A nanobody against Protein S100-A13

The site on Protein S100-A13 poses a problem of mixed chemistry. A helix face alternates threonines and acidic residues with small hydrophobic patches, and beside it runs an N-terminal loop of mostly short side chains. A binder has to cover the nonpolar surface without stranding the polar groups. All structures and binding effects here are computed estimates that still need testing by experiment.

Target sequence: MAAAAEPLTELEVAIETVVTTFFTFAGQEGRKGSLSINEFKELATQQLPHLLKDVGSLDEKMRSLDVNQDSELKFNEYWRLIGELAKEIRKEKALEIRKK

Starting nanobody: QVQLQESGGGLVQAGGSLRLSCAASEHKVVINAAGWFRQAPGKEREFVAAIRTIYGSTYYADSVKGRFTISRDNAKRTQYLQMSSLKPEDTAVYYCAAAKLTYYEDDEANYDYWGQGTQVTVSS

Predicted structure:
């Protein structure tokens, strides 16, 4: 049992939020612990509207992440999406720096 | 959009125990922390205990450390406060709360959803 006297750091909370978001949307239909295509779209539209695009793009994104093509994303596949988004944010920052 | 309901309050003798429960309505809101606060007559509401929903770390006010235990069942969206070795000074209305995002679990200003409260009375 953790008896922490200090709060989590900002980065730790950020990581926790990524995990909490997955479990908030996963398991409402289909298998528990994974995101169906509908759950993925709901997560994307509610939580990532600016980093992800329209429904057609979401279908392509789902297919690229779904390694075994069972139409569900497990946590590891979802985590790859998070990494792709982080790389896109880094890319935008690199472009901003070059303009200076 | 998140509705919280406490239960389990009541009258108990000093030295006794009670277990409070707080159930949340079904929701798609991301919740990172769950907490309990209390308000005694004539006093300001104060922090009692909190738990992070995924990380699982727990936090307690000094006045309840060692006597109270917070826990959570994420599948049921329910948090619990096990109170032991109760004292008359623990008499208060106990409120459950949930936070969408907080860095400081003991700061009530960061909690977004609140229950209506349940009375706990500890007699001597």
């Amino acid at each position: 049992m953790a008896a922490a006297a200090e709060p989590l750091t900002e980065l730790e909370v950020a990581i926790e939020t990524v995990v909490t978001t997955f479990f908030t949307f996963a398991g409402q239909e289909g298998r528990k612990g994974s995101l169906s295509i509908n759950e993925f779209k709901e997560l994307a539209t509610q939580q990532l509207p600016h980093l992800l695009k329209d429904v057609g793009s979401l279908d392509e994104k789902m297919r690229s992440l779904d390694v075994n093509q069972d139409s569900e994303l497990k946590f590891n596949e979802y985590w790859r999406l998070i990494g792709e988004l982080a790389k896109e944010i880094r890319k935008e920052k690199a472009l901003e720096i070059r303009k200076k | 959009q998140v509705q919280l309901q406490e239960s389990g309050g009541g009258l108990v003798q000093a030295g006794g125990s009670l277990r409070l429960s707080c159930a949340a309505s079904e929701h798609k809101v991301v919740i990172n922390a769950a907490g309990w606060f209390r308000q005694a007559p004539g006093k300001e509401r104060e922090f009692v205990a909190a738990i992070r929903t995924i990380y699982g770390s727990t936090y307690y006010a000094d006045s309840v450390k060692g006597r109270f235990t917070i826990s959570r069942d994420n599948a049921k969206r329910t948090q619990y406060l096990q109170m032991s070795s109760l004292k008359p000074e623990d008499t208060a209305v106990y409120y459950c709360a949930a936070a969408k995002l907080t860095y400081y679990e003991d700061d009530e200003a960061n909690y977004d959803y609140w229950g209506q409260g349940t009375q706990v009375t500890v007699s001597s």

Residues are numbered sequentially along each chain, not by an antibody scheme. At the start, the binder's CDR1 lies along the target's Thr17, Thr20, Thr21 and Thr24, and its Lys28 forms a salt bridge with target Glu42. CDR2 gathers around target Leu8 and Glu16, while CDR3 meets Glu10 and Val13. Every swap is in the binder, and the starting design is the initial running best.

Trial 1. Val30Tyr replaces a CDR1 valine that rests against target Thr20, Thr21 and Thr24. The binder carrying it is predicted to underperform the running best. The variant has no reliable pose, so its contacts are unknown. A bulky ring probably fits poorly where a compact side chain sat among the threonines.

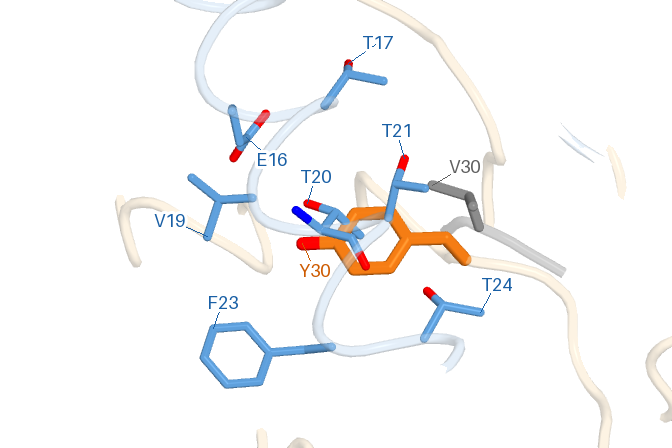
Val30Tyr, laid onto the earlier pose near target Thr20, Thr21 and Thr24, with the old side chain gray, the new one orange and target residues blue. Each close-up shows one of several predicted models, with close polar atoms joined by dashes; only those that persist from model to model count as bonds in the text.

Trial 2. Glu26Leu/Val30Ser changes a CDR1 glutamate that grazes target Gln28, along with the same valine. In this variant, predicted binding is weaker than in the running best, and no clear pose emerges. Serine may offer too little nonpolar surface to the threonine methyl groups, though Leu26 could also contribute.

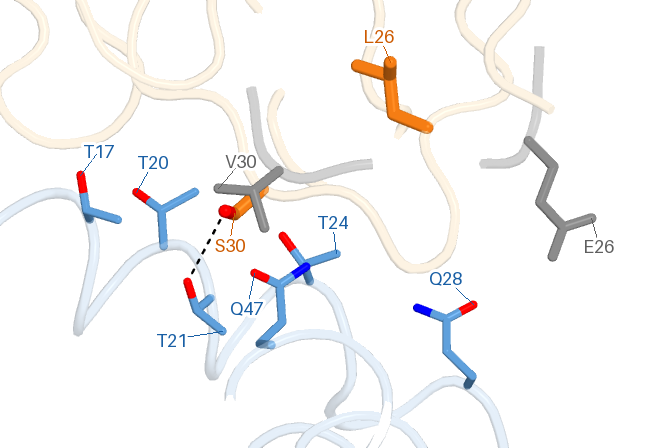
Glu26Leu/Val30Ser, with target Thr20, Thr21, Thr24 and Gln28.

Trial 3. Asn32Lys/Ile54Leu alters CDR1 Asn32, which hydrogen-bonds to target Thr17 and Thr20, and CDR2 Ile54, which lies against Glu16, Val19 and Thr20. This binder is a weaker predicted hit than the running best, with an uncertain placement. Lysine is long and cannot accept hydrogen bonds as an amide does, while leucine moves the branch point of the side chain. Either could spoil the fit.

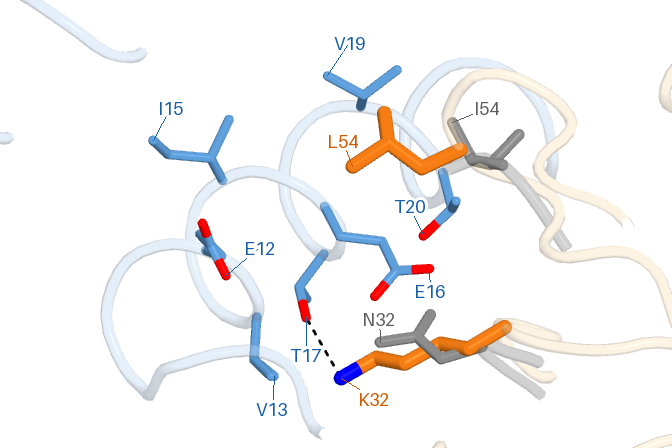
Asn32Lys/Ile54Leu, with target Glu16, Thr17, Val19 and Thr20.

Trial 4. Asn32Ile/Arg52Tyr changes the same asparagine and a CDR2 arginine that touches target Leu8 and forms a salt bridge with Glu16. With these swaps in place, the binder is expected to underperform the running best. No dependable pose is found. Isoleucine cannot hydrogen-bond through its side chain and tyrosine carries no positive charge, so both are plausible causes.

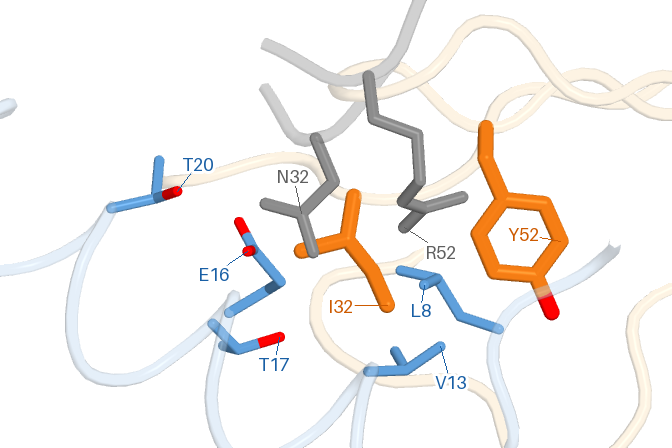
Asn32Ile/Arg52Tyr, with target Leu8, Glu16, Thr17 and Thr20.

Trial 5. Val29Ser/Tyr55Ile replaces CDR1 Val29, which only brushes target Thr24, and CDR2 Tyr55, which lies against Leu8 and Glu16 and makes a backbone hydrogen bond to Glu16. The resulting binder is predicted to roughly match the running best. Its pose is unresolved, so contacts cannot explain the tie, but it hints that the ring at 55 is dispensable. The swaps are not kept.

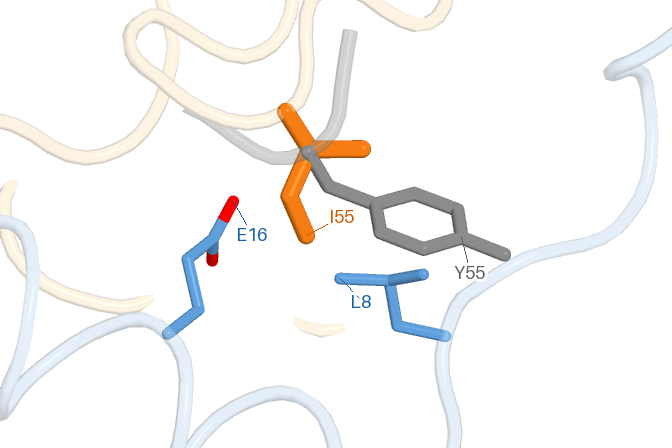
Tyr55Ile, with target Leu8 and Glu16.

Trial 6. Asn32Leu/Tyr55Arg replaces the amide bonded to target Thr17 and Thr20 and the ring beside Leu8 and Glu16. Modelled binding in this variant is weaker than in the running best, and the placement is unclear. Leucine resembles asparagine in shape but has no polar side-chain atoms, which makes it a suspect. This trial alone cannot separate it from the arginine.

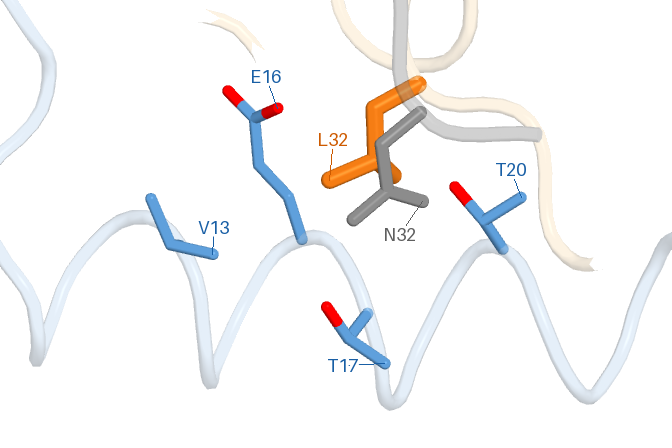
Asn32Leu, with target Val13, Glu16, Thr17 and Thr20.

Trial 7. Asn32Leu/Ile54Leu changes two residues that meet at target Thr20, one through hydrogen bonding and one through packing. The pair gives a weaker predicted hit than the running best, again without a trustworthy pose. Losing the amide is the common thread with trials 3, 4 and 6, so little can be concluded about Leu54 itself.

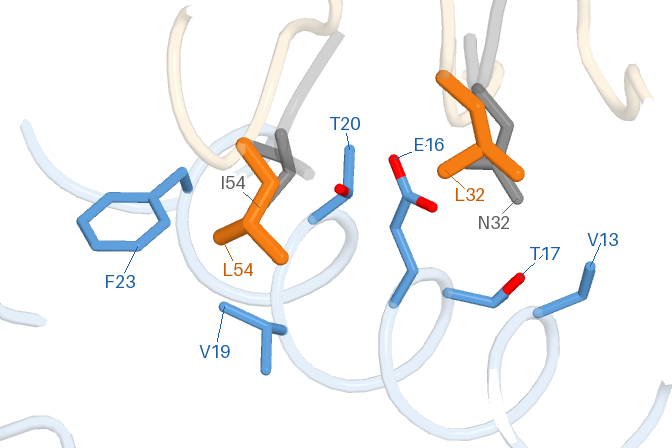
Asn32Leu/Ile54Leu, with target Glu16, Thr17, Val19, Thr20 and Phe23.

Trial 8. Ile31Leu/Tyr59Asp alters CDR1 Ile31, in marginal contact with target Thr20, and CDR2 Tyr59, which leans on Ala4. With both in place, the binder is predicted to underperform the running best, and its pose is unsettled. An added negative charge may be unwelcome near this acidic site, or Leu31 may reshape CDR1.

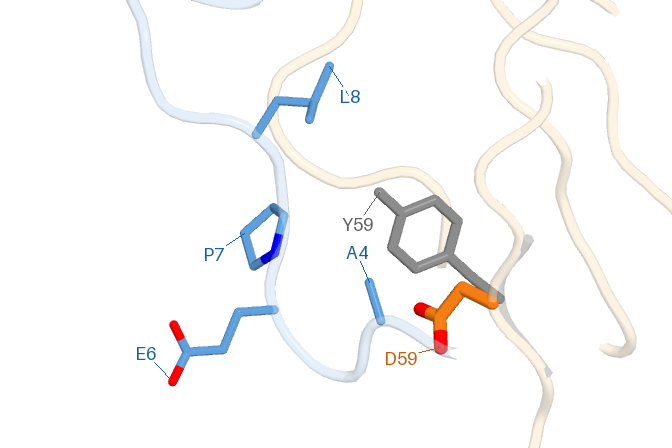
Tyr59Asp, laid onto the earlier pose near target Ala4, Glu6, Pro7 and Leu8.

Trial 9. Tyr55Arg, on its own, replaces the ring that lies against target Leu8 and Glu16. The binder carrying it is predicted to outperform the running best, and the swap is carried forward. Arg55 only skims those residues. Elsewhere, binder Ile54 trades target Val19 for Phe23, and binder Tyr103 picks up Thr9. No salt bridge appears for Arg55, so the gain may come from a small resettling of the interface or a general attraction to the acidic surface. The result also points to Asn32Leu as the liability in trial 6.

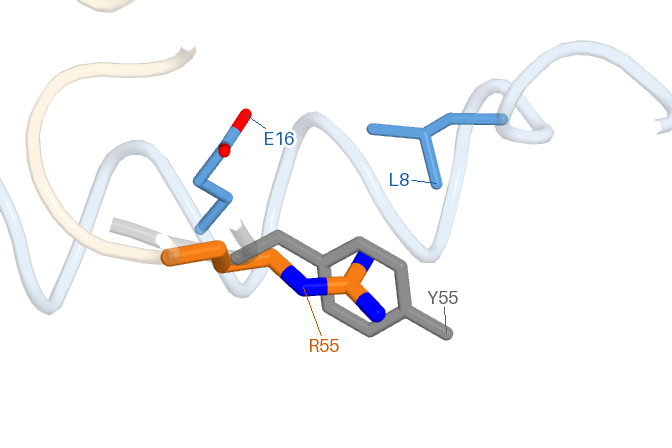
Tyr55Arg, with target Leu8 and Glu16.

Trial 10. Tyr103Arg/Asp106Ser moves to CDR3, where Tyr103 covers target Thr9, Glu10 and Val13 and Asp106 makes no lasting contact. In this variant, predicted binding is stronger than in the running best, and both swaps are kept. Arg103 retains the tyrosine's packing, extends it to Leu8 and hydrogen-bonds to the Leu8 backbone. Ser106 stays clear of the target. The new contacts suggest a role for the arginine, but both swaps make the binder more positive, and the credit cannot be divided.

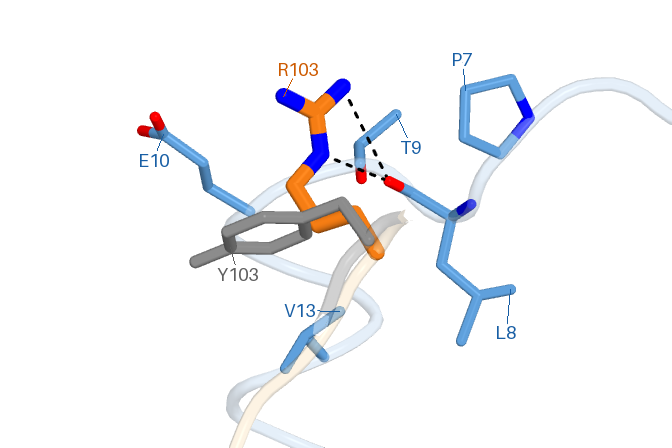
Tyr103Arg, with target Leu8, Thr9, Glu10 and Val13.

Trial 11. Thr102Gly/Ser106Ile changes CDR3 Thr102, which grazes target Val13, and Ser106, which has no stable partner. This binder is a far stronger predicted hit than the running best and takes its place. Gly102 just brushes Leu8, and Ile106 makes no steady contact. Binder Tyr104 gains target Glu6, while binder Arg103 lets go of Thr9. These changes hardly explain so large a gain. Glycine may let CDR3 bend closer to the target's N-terminal loop, or isoleucine may stabilize the shape of CDR3.

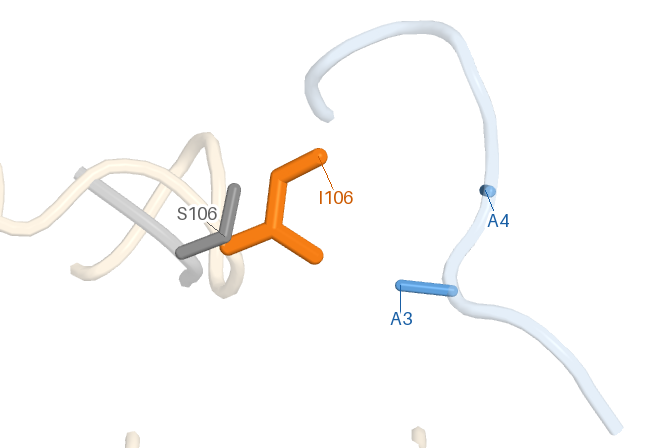
Ser106Ile, with target Ala3 and Ala4.

Trial 12. Tyr59Arg replaces a CDR2 tyrosine that by now has no consistent contact with the target. With it in place, the binder is expected to perform about as well as the running best, and the swap is not adopted. Arg59 reaches target Ala5, while binder Leu101 loses its contact with Val13. Extra positive charge seems to offer little at this edge of the site.

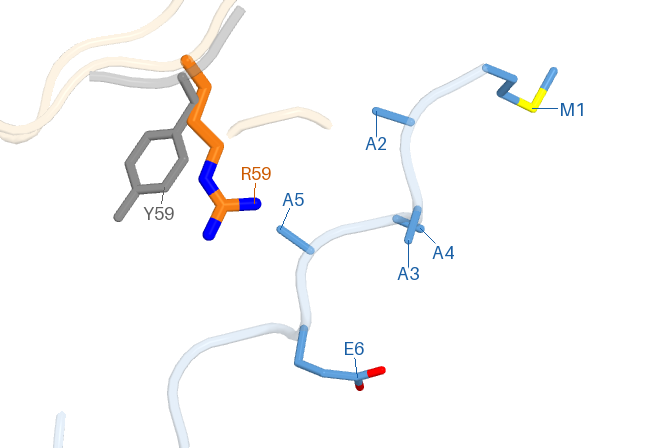
Tyr59Arg, with target Ala3, Ala4, Ala5 and Glu6.

Trial 13. Asn32Gln/Arg103Tyr lengthens the CDR1 amide and restores the CDR3 tyrosine. In the running best, Asn32 touches target Glu16 and hydrogen-bonds to Thr17 and Thr20. Arg103 hydrogen-bonds to the Leu8 backbone, lies against Glu10 and Val13, and forms a salt bridge with Glu10. The variant is predicted to underperform the running best by a wide margin. Gln32 keeps the bond to Thr17 but merely touches Thr20 and leaves Glu16. Tyr103 keeps the packing and the main-chain pairing with Leu8, but loses the salt bridge and the additional bonding to that backbone. Binder Asp62 newly touches target Met1. Polar contacts are lost at both swapped positions, and either could drive the drop.

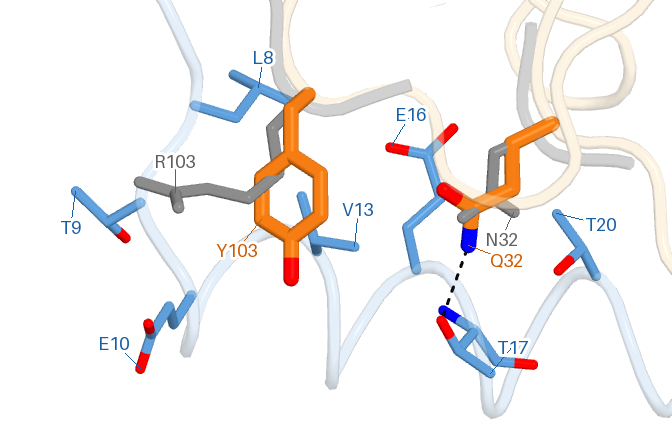
Asn32Gln/Arg103Tyr, with target Leu8, Glu10, Val13, Thr17 and Thr20.

Trial 14. Arg52Ile/Tyr104Phe changes the arginine that touches target Leu8 and pairs with Glu16, and the CDR3 tyrosine that lies along Ala5, Glu6 and Pro7. Computed binding is far weaker than in the running best, with no credible pose. Phenylalanine keeps the ring whereas isoleucine rules out the salt bridge, so position 52 is the likelier cause, though the tyrosine hydroxyl may matter too.

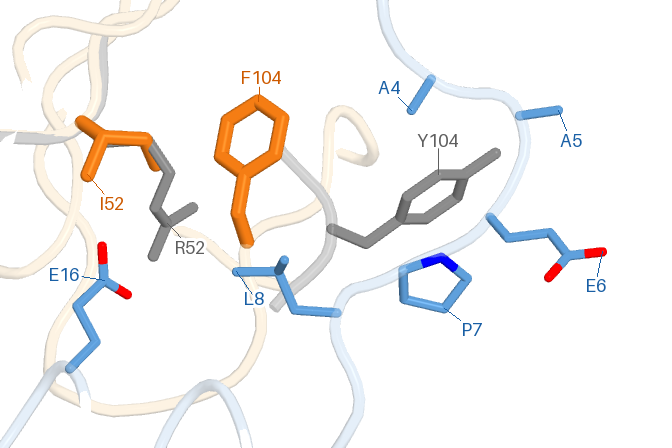
Arg52Ile/Tyr104Phe, laid onto the earlier pose near target Ala5, Glu6, Pro7, Leu8 and Glu16.

Trial 15. Arg52Gln/Tyr104Ile revisits the partner of target Glu16 and the ring along Ala5 to Pro7. This binder is a far weaker predicted hit than the running best and cannot be placed with confidence. Glutamine is polar but shorter than arginine and uncharged, and isoleucine lacks a flat face to lay along the loop. Either loss could be responsible.

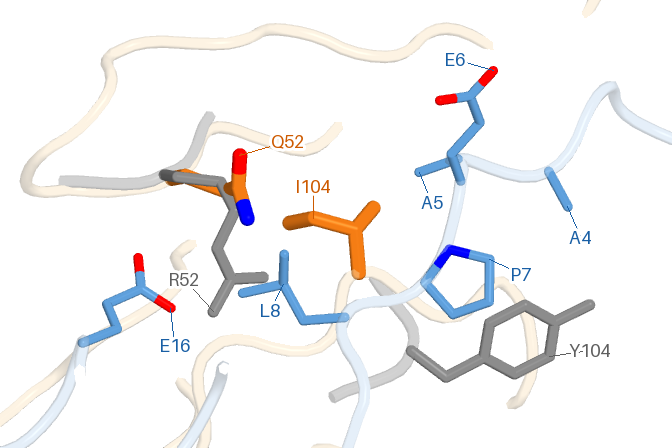
Arg52Gln/Tyr104Ile, with target Ala5, Glu6, Pro7, Leu8 and Glu16.

Trial 16. Asn32His changes only the residue that touches target Glu16 and hydrogen-bonds to Thr17 and Thr20. With it in place, the binder is predicted to fall far below the running best. His32 touches these same residues and still bonds to Thr17, but no longer to Thr20. In CDR3, Leu101 loses target Val13 and Arg103 stops packing against Glu10, while Ile106 gains Ala4. The ring probably cannot bridge the threonines as the small amide does, and the misfit seems to spread along the interface.

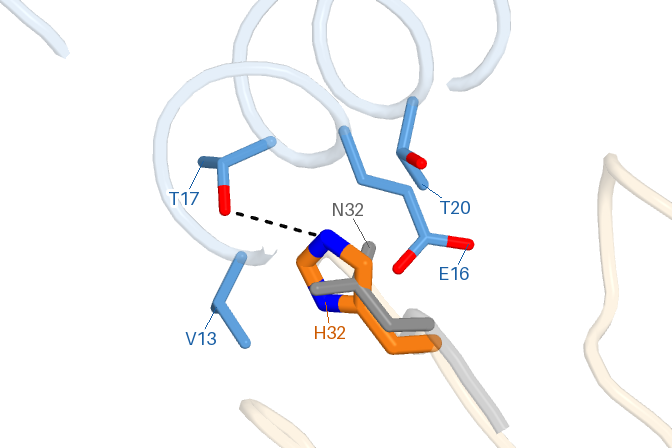
Asn32His, with target Val13, Glu16, Thr17 and Thr20.

Trial 17. Asn32His/Tyr104Val replaces the amide between target Thr17 and Thr20 and the ring against Ala5, Glu6 and Pro7. In this variant, predicted binding is far weaker than in the running best, and the pose is undetermined. His32 alone already causes a large predicted loss, so the effect of Val104 remains unknown.

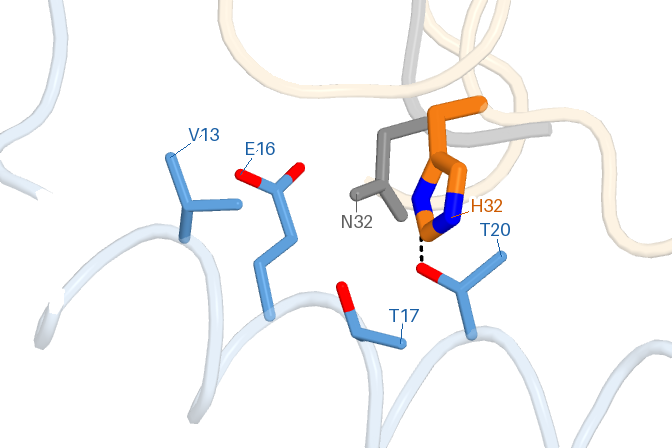
Asn32His, with target Val13, Glu16, Thr17 and Thr20.

The best design overall comes from trial 11 and carries Tyr55Arg/Thr102Gly/Tyr103Arg/Asp106Ile relative to the start. It is predicted to bind far better than the starting nanobody, and its interface is modelled with confidence.

Final sequence: QVQLQESGGGLVQAGGSLRLSCAASEHKVVINAAGWFRQAPGKEREFVAAIRTIRGSTYYADSVKGRFTISRDNAKRTQYLQMSSLKPEDTAVYYCAAAKLGRYEIDEANYDYWGQGTQVTVSS

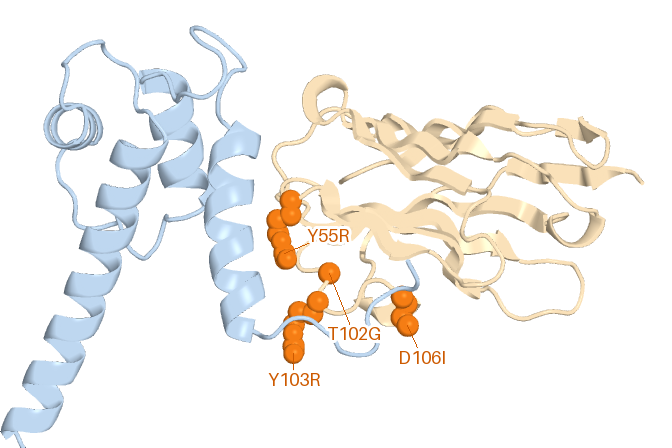
The whole final complex, with the target pale blue, the binder pale orange and side chains that differ from the start as orange spheres.

The predictions favor a binder that meets this helix with compact side chains and answers its glutamates with arginines. The clearest preference is for Asn32, bridging target Thr17 and Thr20. Every variant that replaces it has weaker predicted binding, whether the substitute is hydrophobic, charged or a larger polar residue. Beside it, Val30 supplies a small nonpolar side chain for Thr20, Thr21 and Thr24, and Ile54 covers Thr20 and Phe23. Binder Lys28 rests against target Phe25 and Glu42, and Leu101 against Val13, though neither is varied.

The models also favor Arg52 opposite target Glu16, Arg103 between Glu10 and the Leu8 backbone, and Tyr104 along Ala5 to Pro7, although these are only tested in paired swaps. At the margins, they prefer arginine to tyrosine at 55, and Gly102 together with Ile106. They argue against a bulky ring at 30, against replacing Asn32 or removing the arginines that form salt bridges, and, more tentatively, against serine at 30 or an acid at 59.